# Editing an antibody against a Nostocales DUF2513 protein

A lone tyrosine, set in a helix among leucines and charged side chains, marked the site on the target, a DUF2513 domain-containing protein from Nostocales. All structures and binding changes here were computed, not measured.

Target sequence: MKRDLKLVKTILSLIESSKTEGLLYDPVKYPYLELGEEYNKNLVDYHLAIMEEAGLISIKYQTPKNEIRLTWQGHDYLEHLKYESQDDES

Starting antibody Fv: VH: EVQLVESGGGLVQPGGSLRLSCAASGFILSWYPIHWVRQAPGQGLEWVAYIFALDGSTSYADSVKGRFTISADTSKNTAYLQMNSLRAEDTAVYYCARQRLGLTSSIEDPTLDYWGQGTLVTVSS VL: DIQMTQSPSSLSASVGDRVTITCRASQSIGNYLAWYQQKPGKAPKLLIYSASRLRSGVPSRFSGSRSGTDFTLTISSLQPEDFATYYCQQVLDISTGGTFGQGTKVEIK

Predicted starting complex, target first:
């Protein structure tokens, strides 16, 4: 599977927008994380895994829902991606 | 300002080894895929390898697989290309280049937007 | 593997001429194509991304277009500083570094 940085930015933004301490998600509910159908479960699971390995997120595996938080580095990378996405011409 | 500076090129005998460096300034190197692209004298461009240090992913051209190793030292903001078992056909100018992240909402654009000046590697007996 | 076939390999033109360079992809690559300019002794410079979008600072006499798997770089009125070698690159699969065309050398007539 290929890395999709648009999906990485979307996931980081969803976690940041959570009003709870971490974003809660049901690992068996589709569409996953309420992302569109273009992001199937396997693709999202792959990205969650590499994002955690990269130190951008921390996942607490629990029932009935997992909890995802941004790390400090995850916040920094999201701010960078937002800056890189800004385009005065768009 | 975004800059990439290659170093470490030189003259080496066949079977020898050489390590190239790509020092980045003006951006965090580990946040972007970094590529090596080479150009033999009088020839076109040939992709060699990439690294995305953020997730540790690497890839190599078949012509260099098993002989070249790409790496990064995030504390030095520098990528490296370790070249072993060098051959005459490895003679080229070696460029490092930064891949755009392709994050605009309307168009993905993963092109090589910044290039270093290149470093010459000559493999000759 | 995606193969890029670039033509012509060289051409001679005069200042003010309209110049057209073509790349053809061996399979569909959408708009994932870039054009680079390279002058002797210098690194390539990105001119056009996404097949048709000019990089900031590139003169408007440069344009890019796509028809299916055929891509065209056009210089509407060649200037002295435009004598260089031009490369296309498919960027659909950048994880293998993309596939460069073999280059087109634009020389003064």
């Amino acid at each position: 599977m290929k890395r999709d940085l648009k999906l990485v930015k979307t996931i980081l933004s969803l976690i940041e927008s959570s009003k709870t301490e971490g974003l809660l998600y049901d690992p068996v509910k589709y569409p996953y994380l309420e992302l569109g159908e273009e992001y199937n479960k396997n693709l999202v699971d792959y990205h969650l895994a590499i994002m955690e390995e990269a130190g951008l997120i921390s996942i607490k595996y629990q029932t009935p829902k997992n909890e995802i938080r941004l790390t400090w580095q995850g916040h920094d990378y999201l701010e960078h991606l937002k800056y890189e996405s800004q385009d005065d011409e768009s | 300002e975004v800059q990439l500076v290659e170093s470490g090129g030189g003259l080496v005998q066949p079977g020898g080894s050489l390590r190239l460096s790509c020092a980045a300034s003006g951006f965090i190197l580990s946040w972007y895929p970094i590529h090596w692209v080479r150009q033999a004298p009088g020839q076109g461009l040939e992709w060699v390898a990439y690294i995305f240090a953020l997730d540790g992913s690497t890839s190599y051209a078949d012509s260099v697989k098993g002989r070249f190793t790409i790496s990064a030292d995030t504390s030095k903001n520098t990528a490296y290309l370790q070249m072993n078992s060098l051959r005459a056909e490895d003679t080229a100018v070696y460029y490092c280049a930064r891949q755009r992240l392709g994050l605009t909402s309307s168009i993905e654009d993963p092109t090589l937007d910044y290039w270093g000046q290149g470093t010459l590697v000559t493999v000759s007996s | 593997d995606i193969q890029m076939t670039q033509s012509p390999s060289s051409l001679s033109a005069s200042v003010g001429d309209r110049v057209t360079i073509t790349c053809r992809a061996s399979q569909s690559i959408g708009n994932y194509l870039a054009w680079y300019q390279q002058k002797p002794g210098k690194a390539p410079k990105l001119l056009i991304y996404s097949a048709s979008r000019l990089r900031s600072g590139v003169p408007s006499r440069f344009s890019g277009s796509r028809s299916g798997t055929d891509f065209t770089l056009t210089i509407s009125s060649l200037q002295p500083e435009d004598f260089a070698t031009y490369y296309c690159q498919q960027v659909l699969d950048i994880s293998t570094g993309g596939t460069f065309g073999q280059g087109t050398k634009v020389e003064i007539k």

Numbering runs sequentially along each chain. HC and LC mark the antibody's heavy and light chains; unprefixed residues belong to the target. Initially, HC Trp31 and HC Leu54 both lay against that tyrosine, Tyr77. Each variant was built on the baseline, the best design so far.

## 1. HC G102D, LC Y49L and LC S56Y

Predicted affinity increased with HC G102D, LC Y49L and LC S56Y, which entered the baseline. None of the new residues, in CDR-H3, the framework and CDR-L2 respectively, held a steady target contact. Elsewhere, HC Ser106 gained a hydrogen bond to Asp4, while HC Trp31 lost its backbone hydrogen bond to Tyr77 and HC Leu101 loosened from Leu5. These contacts did not clearly explain the gain.

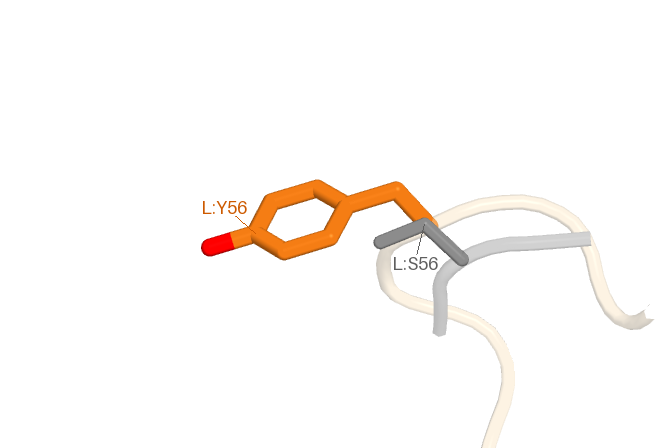
LC S56Y, with the old side chain gray and the new orange; target residues, blue in close-ups, are too distant to appear. The close-ups each come from a single predicted structure, whose polar contacts are dashed; the discussion ignores those that don't recur across predictions.

## 2. HC Y32R and LC D93Y

Computed binding went down with HC Y32R and LC D93Y. In CDR-H1, HC Tyr32 had hydrogen-bonded to His80 and Glu84. Arginine still lay against His80 but made neither bond, and the HC Ser106 bond to Asp4 also disappeared. These losses may have outweighed new packing by HC Leu101. LC Tyr93 found no lasting partner.

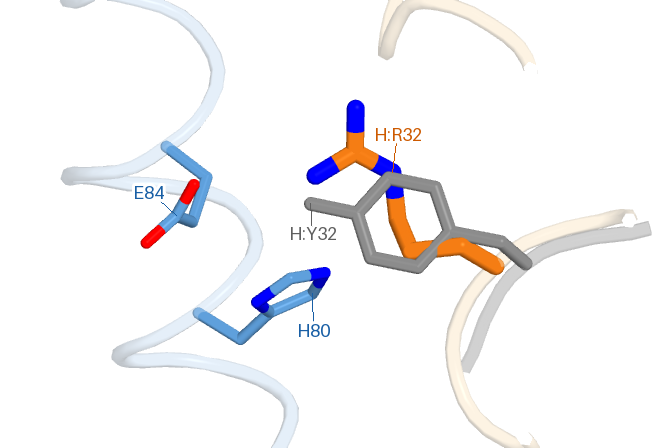
HC Y32R beside target His80 and Glu84.

## 3. HC P33M, L101Q and L103E

The calculation strongly disfavored HC P33M, L101Q and L103E. In CDR-H3, HC Leu103 had rested on Leu5 and Leu81, which HC Leu101 also grazed. The variant could not be placed reliably, but polar replacements plausibly suited this hydrophobic patch poorly.

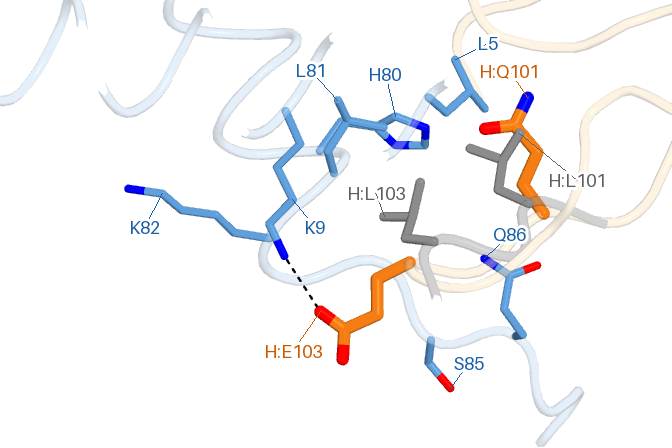
HC L103E and L101Q near target Leu5, His80 and Leu81.

## 4. HC P33L, L54F and L103F

HC P33L, L54F and L103F sharply decreased predicted affinity. HC Leu54, in CDR-H2, had fitted against Ala54, Leu56 and Tyr77. Phenylalanine kept both leucine positions hydrophobic, so bulk may have been the problem, or the loss of proline may have altered CDR-H1. No dependable structure emerged to settle this.

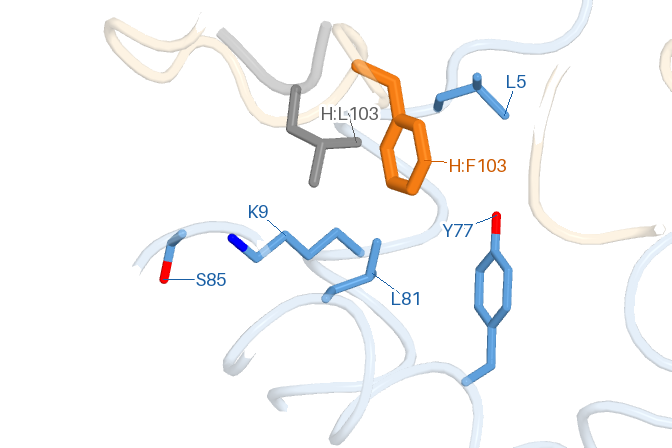
HC L103F near target Leu5, Tyr77 and Leu81.

## 5. HC S106Y and E108Y

With HC S106Y and E108Y, computed binding fell steeply. These CDR-H3 positions had supplied a hydrogen bond to Asp4 and a salt bridge to Arg3, respectively. The new arrangement was uncertain, but the tyrosines removed a complementary charge and may have crowded the target's N-terminal loop.

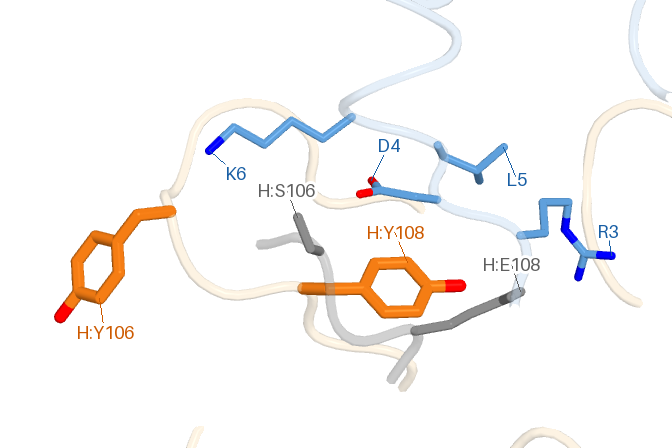
HC S106Y and E108Y, overlaid on the earlier pose, near target Arg3 and Asp4.

## 6. HC Y32S, S105E and S106F

HC Y32S, S105E and S106F were heavily disfavored, and the model found no convincing complex. Serine was probably too short to replace HC Tyr32 against His80 and Glu84, while phenylalanine lacked the hydroxyl that HC Ser106 had offered Asp4.

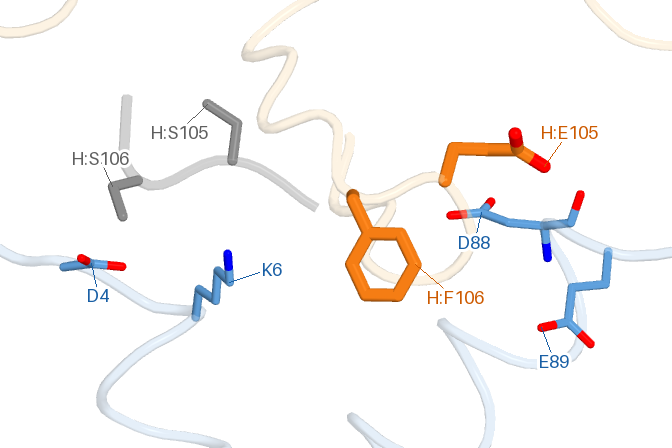
HC S106F and S105E, overlaid on the earlier pose, near target Asp4 and Lys6.

## 7. HC P33R, L54I and L103E

Predicted affinity dropped greatly after HC P33R, L54I and L103E. HC Pro33 had made no steady contact, whereas both leucines had covered hydrophobic surface. A carboxylate facing Leu5 and Leu81 was again a plausible liability, though the new contacts could not be established.

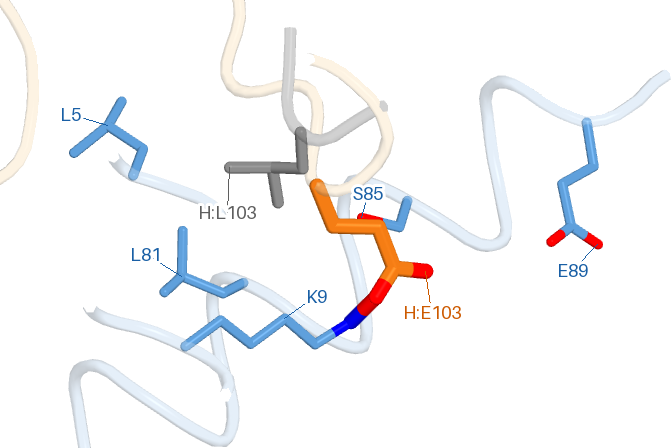
HC L103E near target Leu5, Lys9 and Leu81.

## 8. HC W31F and R100K

HC W31F and R100K sent computed binding far down and left the pose unresolved. HC Trp31 in CDR-H1 had spanned Asp76, Tyr77 and His80, while HC Arg100 only brushed Asp88. The smaller ring may have covered too little of the helix.

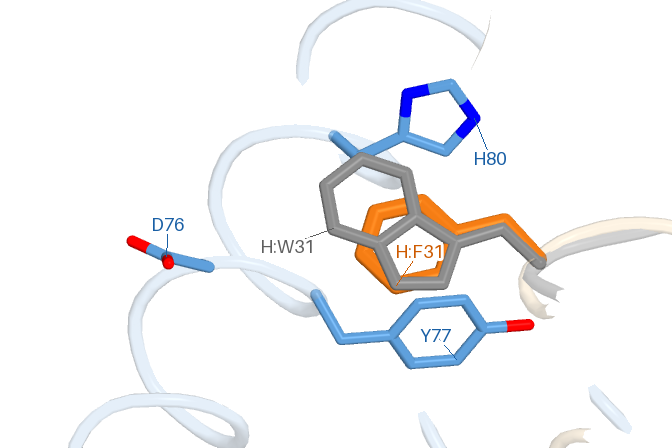
HC W31F beside target Asp76, Tyr77 and His80.

## 9. HC W31Y and I107T

The calculation disfavored HC W31Y and I107T. HC Ile107 had no stable target contact, so losing the broad indole against the helix seemed the likelier cause. Without a trustworthy pose, an effect on CDR-H3 shape remained possible.

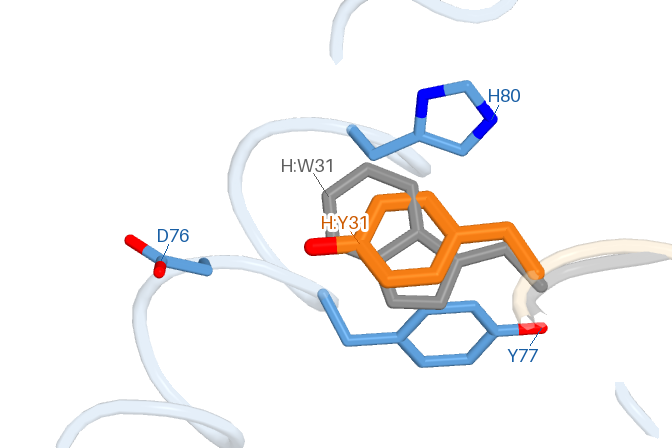
HC W31Y beside target Asp76, Tyr77 and His80.

## 10. HC S57D, L103Y and T104D

A large decrease in predicted affinity followed HC S57D, L103Y and T104D. HC Ser57 had hydrogen-bonded to Arg3, and HC Thr104 had skimmed Lys6. Aspartates could in principle complement those positive charges, but tyrosine perhaps fitted Leu5 and Leu81 poorly. The modelled complex was too uncertain to tell.

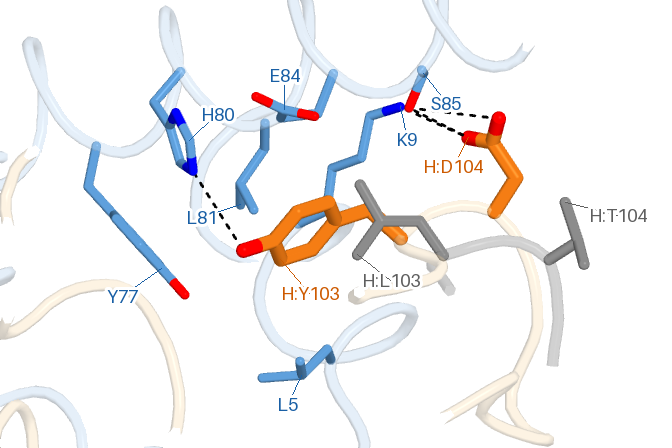
HC L103Y and T104D near target Leu5, Lys9 and Leu81.

## 11. HC L103N, S105V and S106R

Computed binding went down sharply with HC L103N, S105V and S106R, and no reliable placement emerged. Asparagine presumably sacrificed hydrophobic contact with Leu5 and Leu81. Arginine, though opposite in charge to Asp4, may have been too long to replace serine there.

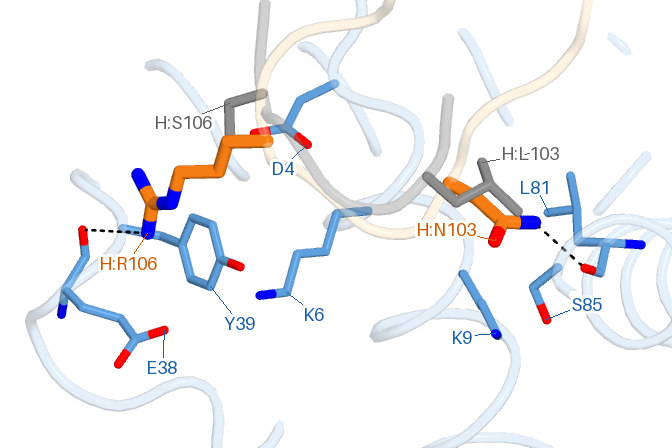
HC L103N and S106R near target Asp4, Lys6 and Leu81.

## 12. HC S30R, Y32R and S57F

HC S30R, Y32R and S57F increased predicted affinity and were carried forward. Where HC Ser30 had lacked a steady partner, arginine reached from CDR-H1 to hydrogen-bond with Gln73 and the Ala54 backbone. HC Arg32 stayed against His80 without the tyrosine's hydrogen bonds, and HC Phe57 gave up the bond to Arg3.

Since HC Y32R had also appeared in disfavored variant 2, the reach of HC Arg30 was a plausible source of the gain. Closer packing of HC Arg100 with Asp88, and of HC Leu101 with Leu81 and Glu84, may have helped.

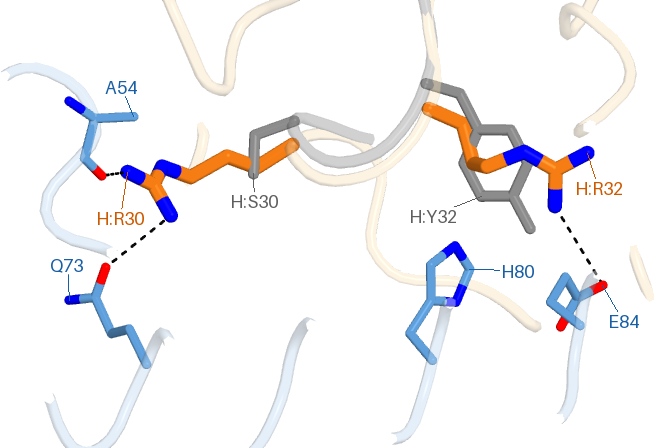
HC Y32R and S30R with target Ala54, Gln73, His80 and Glu84.

## 13. HC W31Y, S105K and S106T

HC W31Y, S105K and S106T lowered computed binding. HC Tyr31 kept the tryptophan's packing partners and added a hydrogen bond to Asp76, but HC Arg30 lost Gln73 and HC Leu54 lost Ala54. HC Thr106 touched Asp4 without the serine's hydrogen bond, and HC Lys105 remained peripheral. The added bond apparently did not repay these losses.

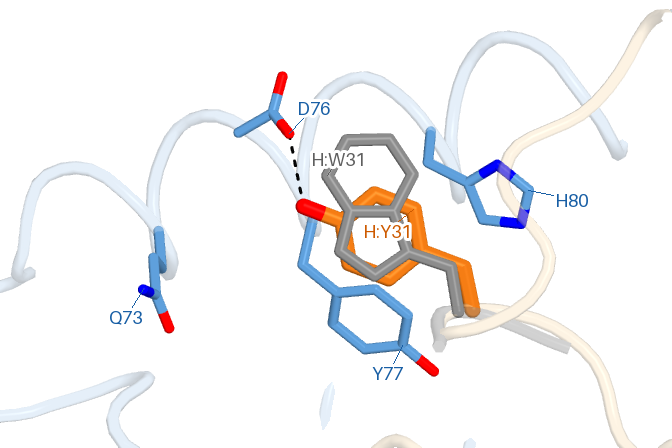
HC W31Y with target Gln73, Asp76, Tyr77 and His80.

## 14. HC R30H and L101T

HC R30H and L101T were strongly disfavored by the calculation. Histidine probably could not match the arginine's reach to Ala54 and Gln73, nor threonine the leucine's coverage of Leu81, Glu84 and Ser85. Neither inference could be checked against a credible pose.

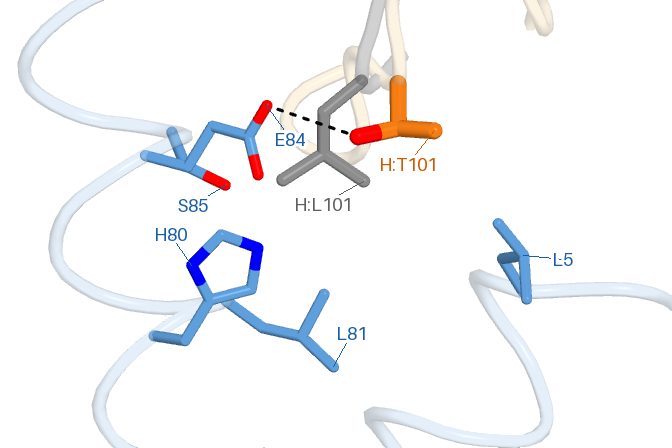
HC L101T near target Leu81, Glu84 and Ser85.

## 15. HC P110V and LC N31D

Computed binding went up with HC P110V and LC N31D, and both joined the baseline. Neither position, in CDR-H3 and CDR-L1 respectively, engaged the target steadily before or after. HC Phe52 gained packing against Leu5, while HC Arg100 lost its packing against Asp88. The benefit may have been indirect, through loop shape.

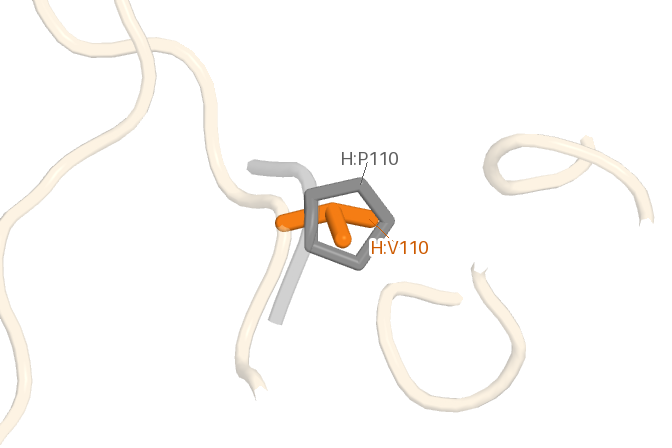
HC P110V, with no target residue near enough to draw.

## 16. HC D113T, LC D93Y and LC I94T

The calculation favored HC D113T, LC D93Y and LC I94T, so all were kept. HC Asp113 in CDR-H3 had sat close to Asp88; neutral threonine packed there instead, probably relieving repulsion. In CDR-L3, LC Tyr93 now met Lys2, unlike in variant 2, while LC Thr94 stayed unengaged.

HC Arg32 gained a salt bridge to Asp88 as HC Arg100 lost one, and HC Tyr50 and HC Phe57 also picked up Lys2. No single edit could be credited.

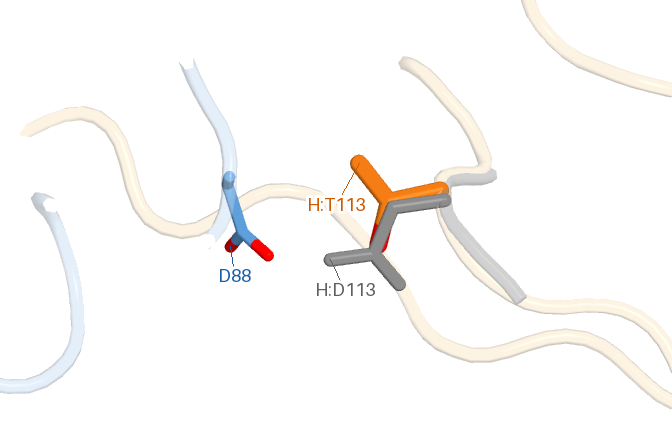
HC D113T beside target Asp88.

## 17. HC L54A and R100F

Predicted affinity decreased steeply with HC L54A and R100F, leaving the binding geometry uncertain. Alanine was probably too small to cover Ala54, Leu56 and Tyr77, and phenylalanine could not preserve the salt bridge from HC Arg100 to Glu89.

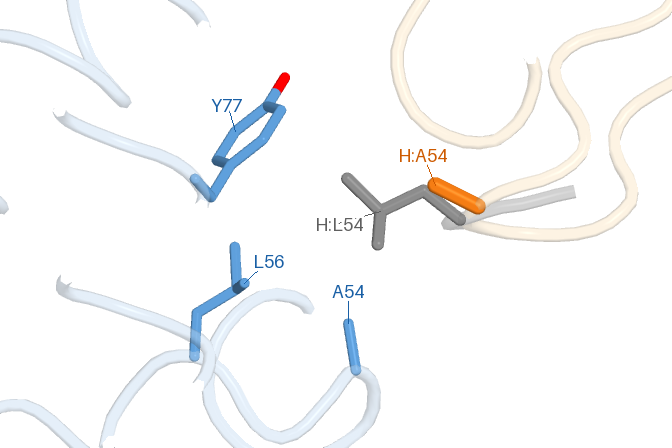
HC L54A with target Ala54, Leu56 and Tyr77.

## The resulting design and the target's preferences

Variant 16 was the best overall, with predicted affinity far above the start. It combined the edits of variants 1, 12, 15 and 16.

Final sequence: VH: EVQLVESGGGLVQPGGSLRLSCAASGFILRWRPIHWVRQAPGQGLEWVAYIFALDGFTSYADSVKGRFTISADTSKNTAYLQMNSLRAEDTAVYYCARQRLDLTSSIEDVTLTYWGQGTLVTVSS VL: DIQMTQSPSSLSASVGDRVTITCRASQSIGDYLAWYQQKPGKAPKLLILSASRLRYGVPSRFSGSRSGTDFTLTISSLQPEDFATYYCQQVLYTSTGGTFGQGTKVEIK

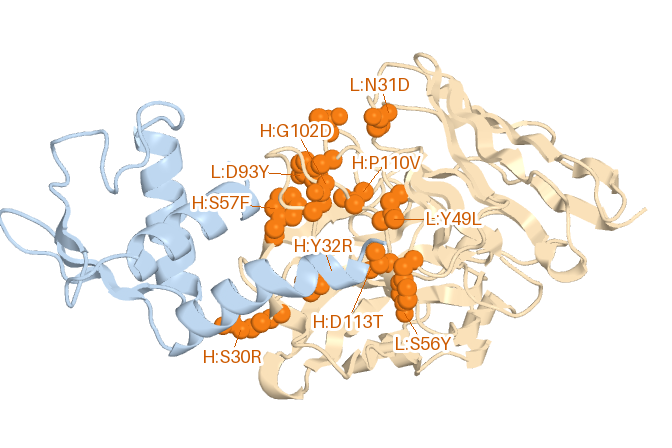
The final complex, with the target pale blue, the binder pale orange and side chains changed from the start as orange spheres.

Because edits always came in groups, preferences at single positions remained inferences. The predictions favored a closely fitted hydrophobic center: tryptophan at HC 31 across Asp76, Tyr77 and His80, leucine at HC 54 against Ala54, Leu56 and Tyr77, and leucines at HC 101 and HC 103 around Leu81, the latter also reaching Leu5.

Around that center, they favored complementary polar groups. HC Arg30 reached Gln73 and the Ala54 backbone, and small HC Ser106 bonded to Asp4. The basic Lys2 and Arg3 stretch took acidic HC Asp55 and HC Glu108, along with aromatic rings from CDR-H2 and LC Tyr93. Acidic Asp88 and Glu89 took arginines at HC 32, HC 98, HC 100 and LC 53, with neutral threonine at HC 113.

The predictions argued against shrinking HC Trp31, resizing the central leucines or making them polar, placing bulky residues at HC 106, and leaving an acid beside Asp88.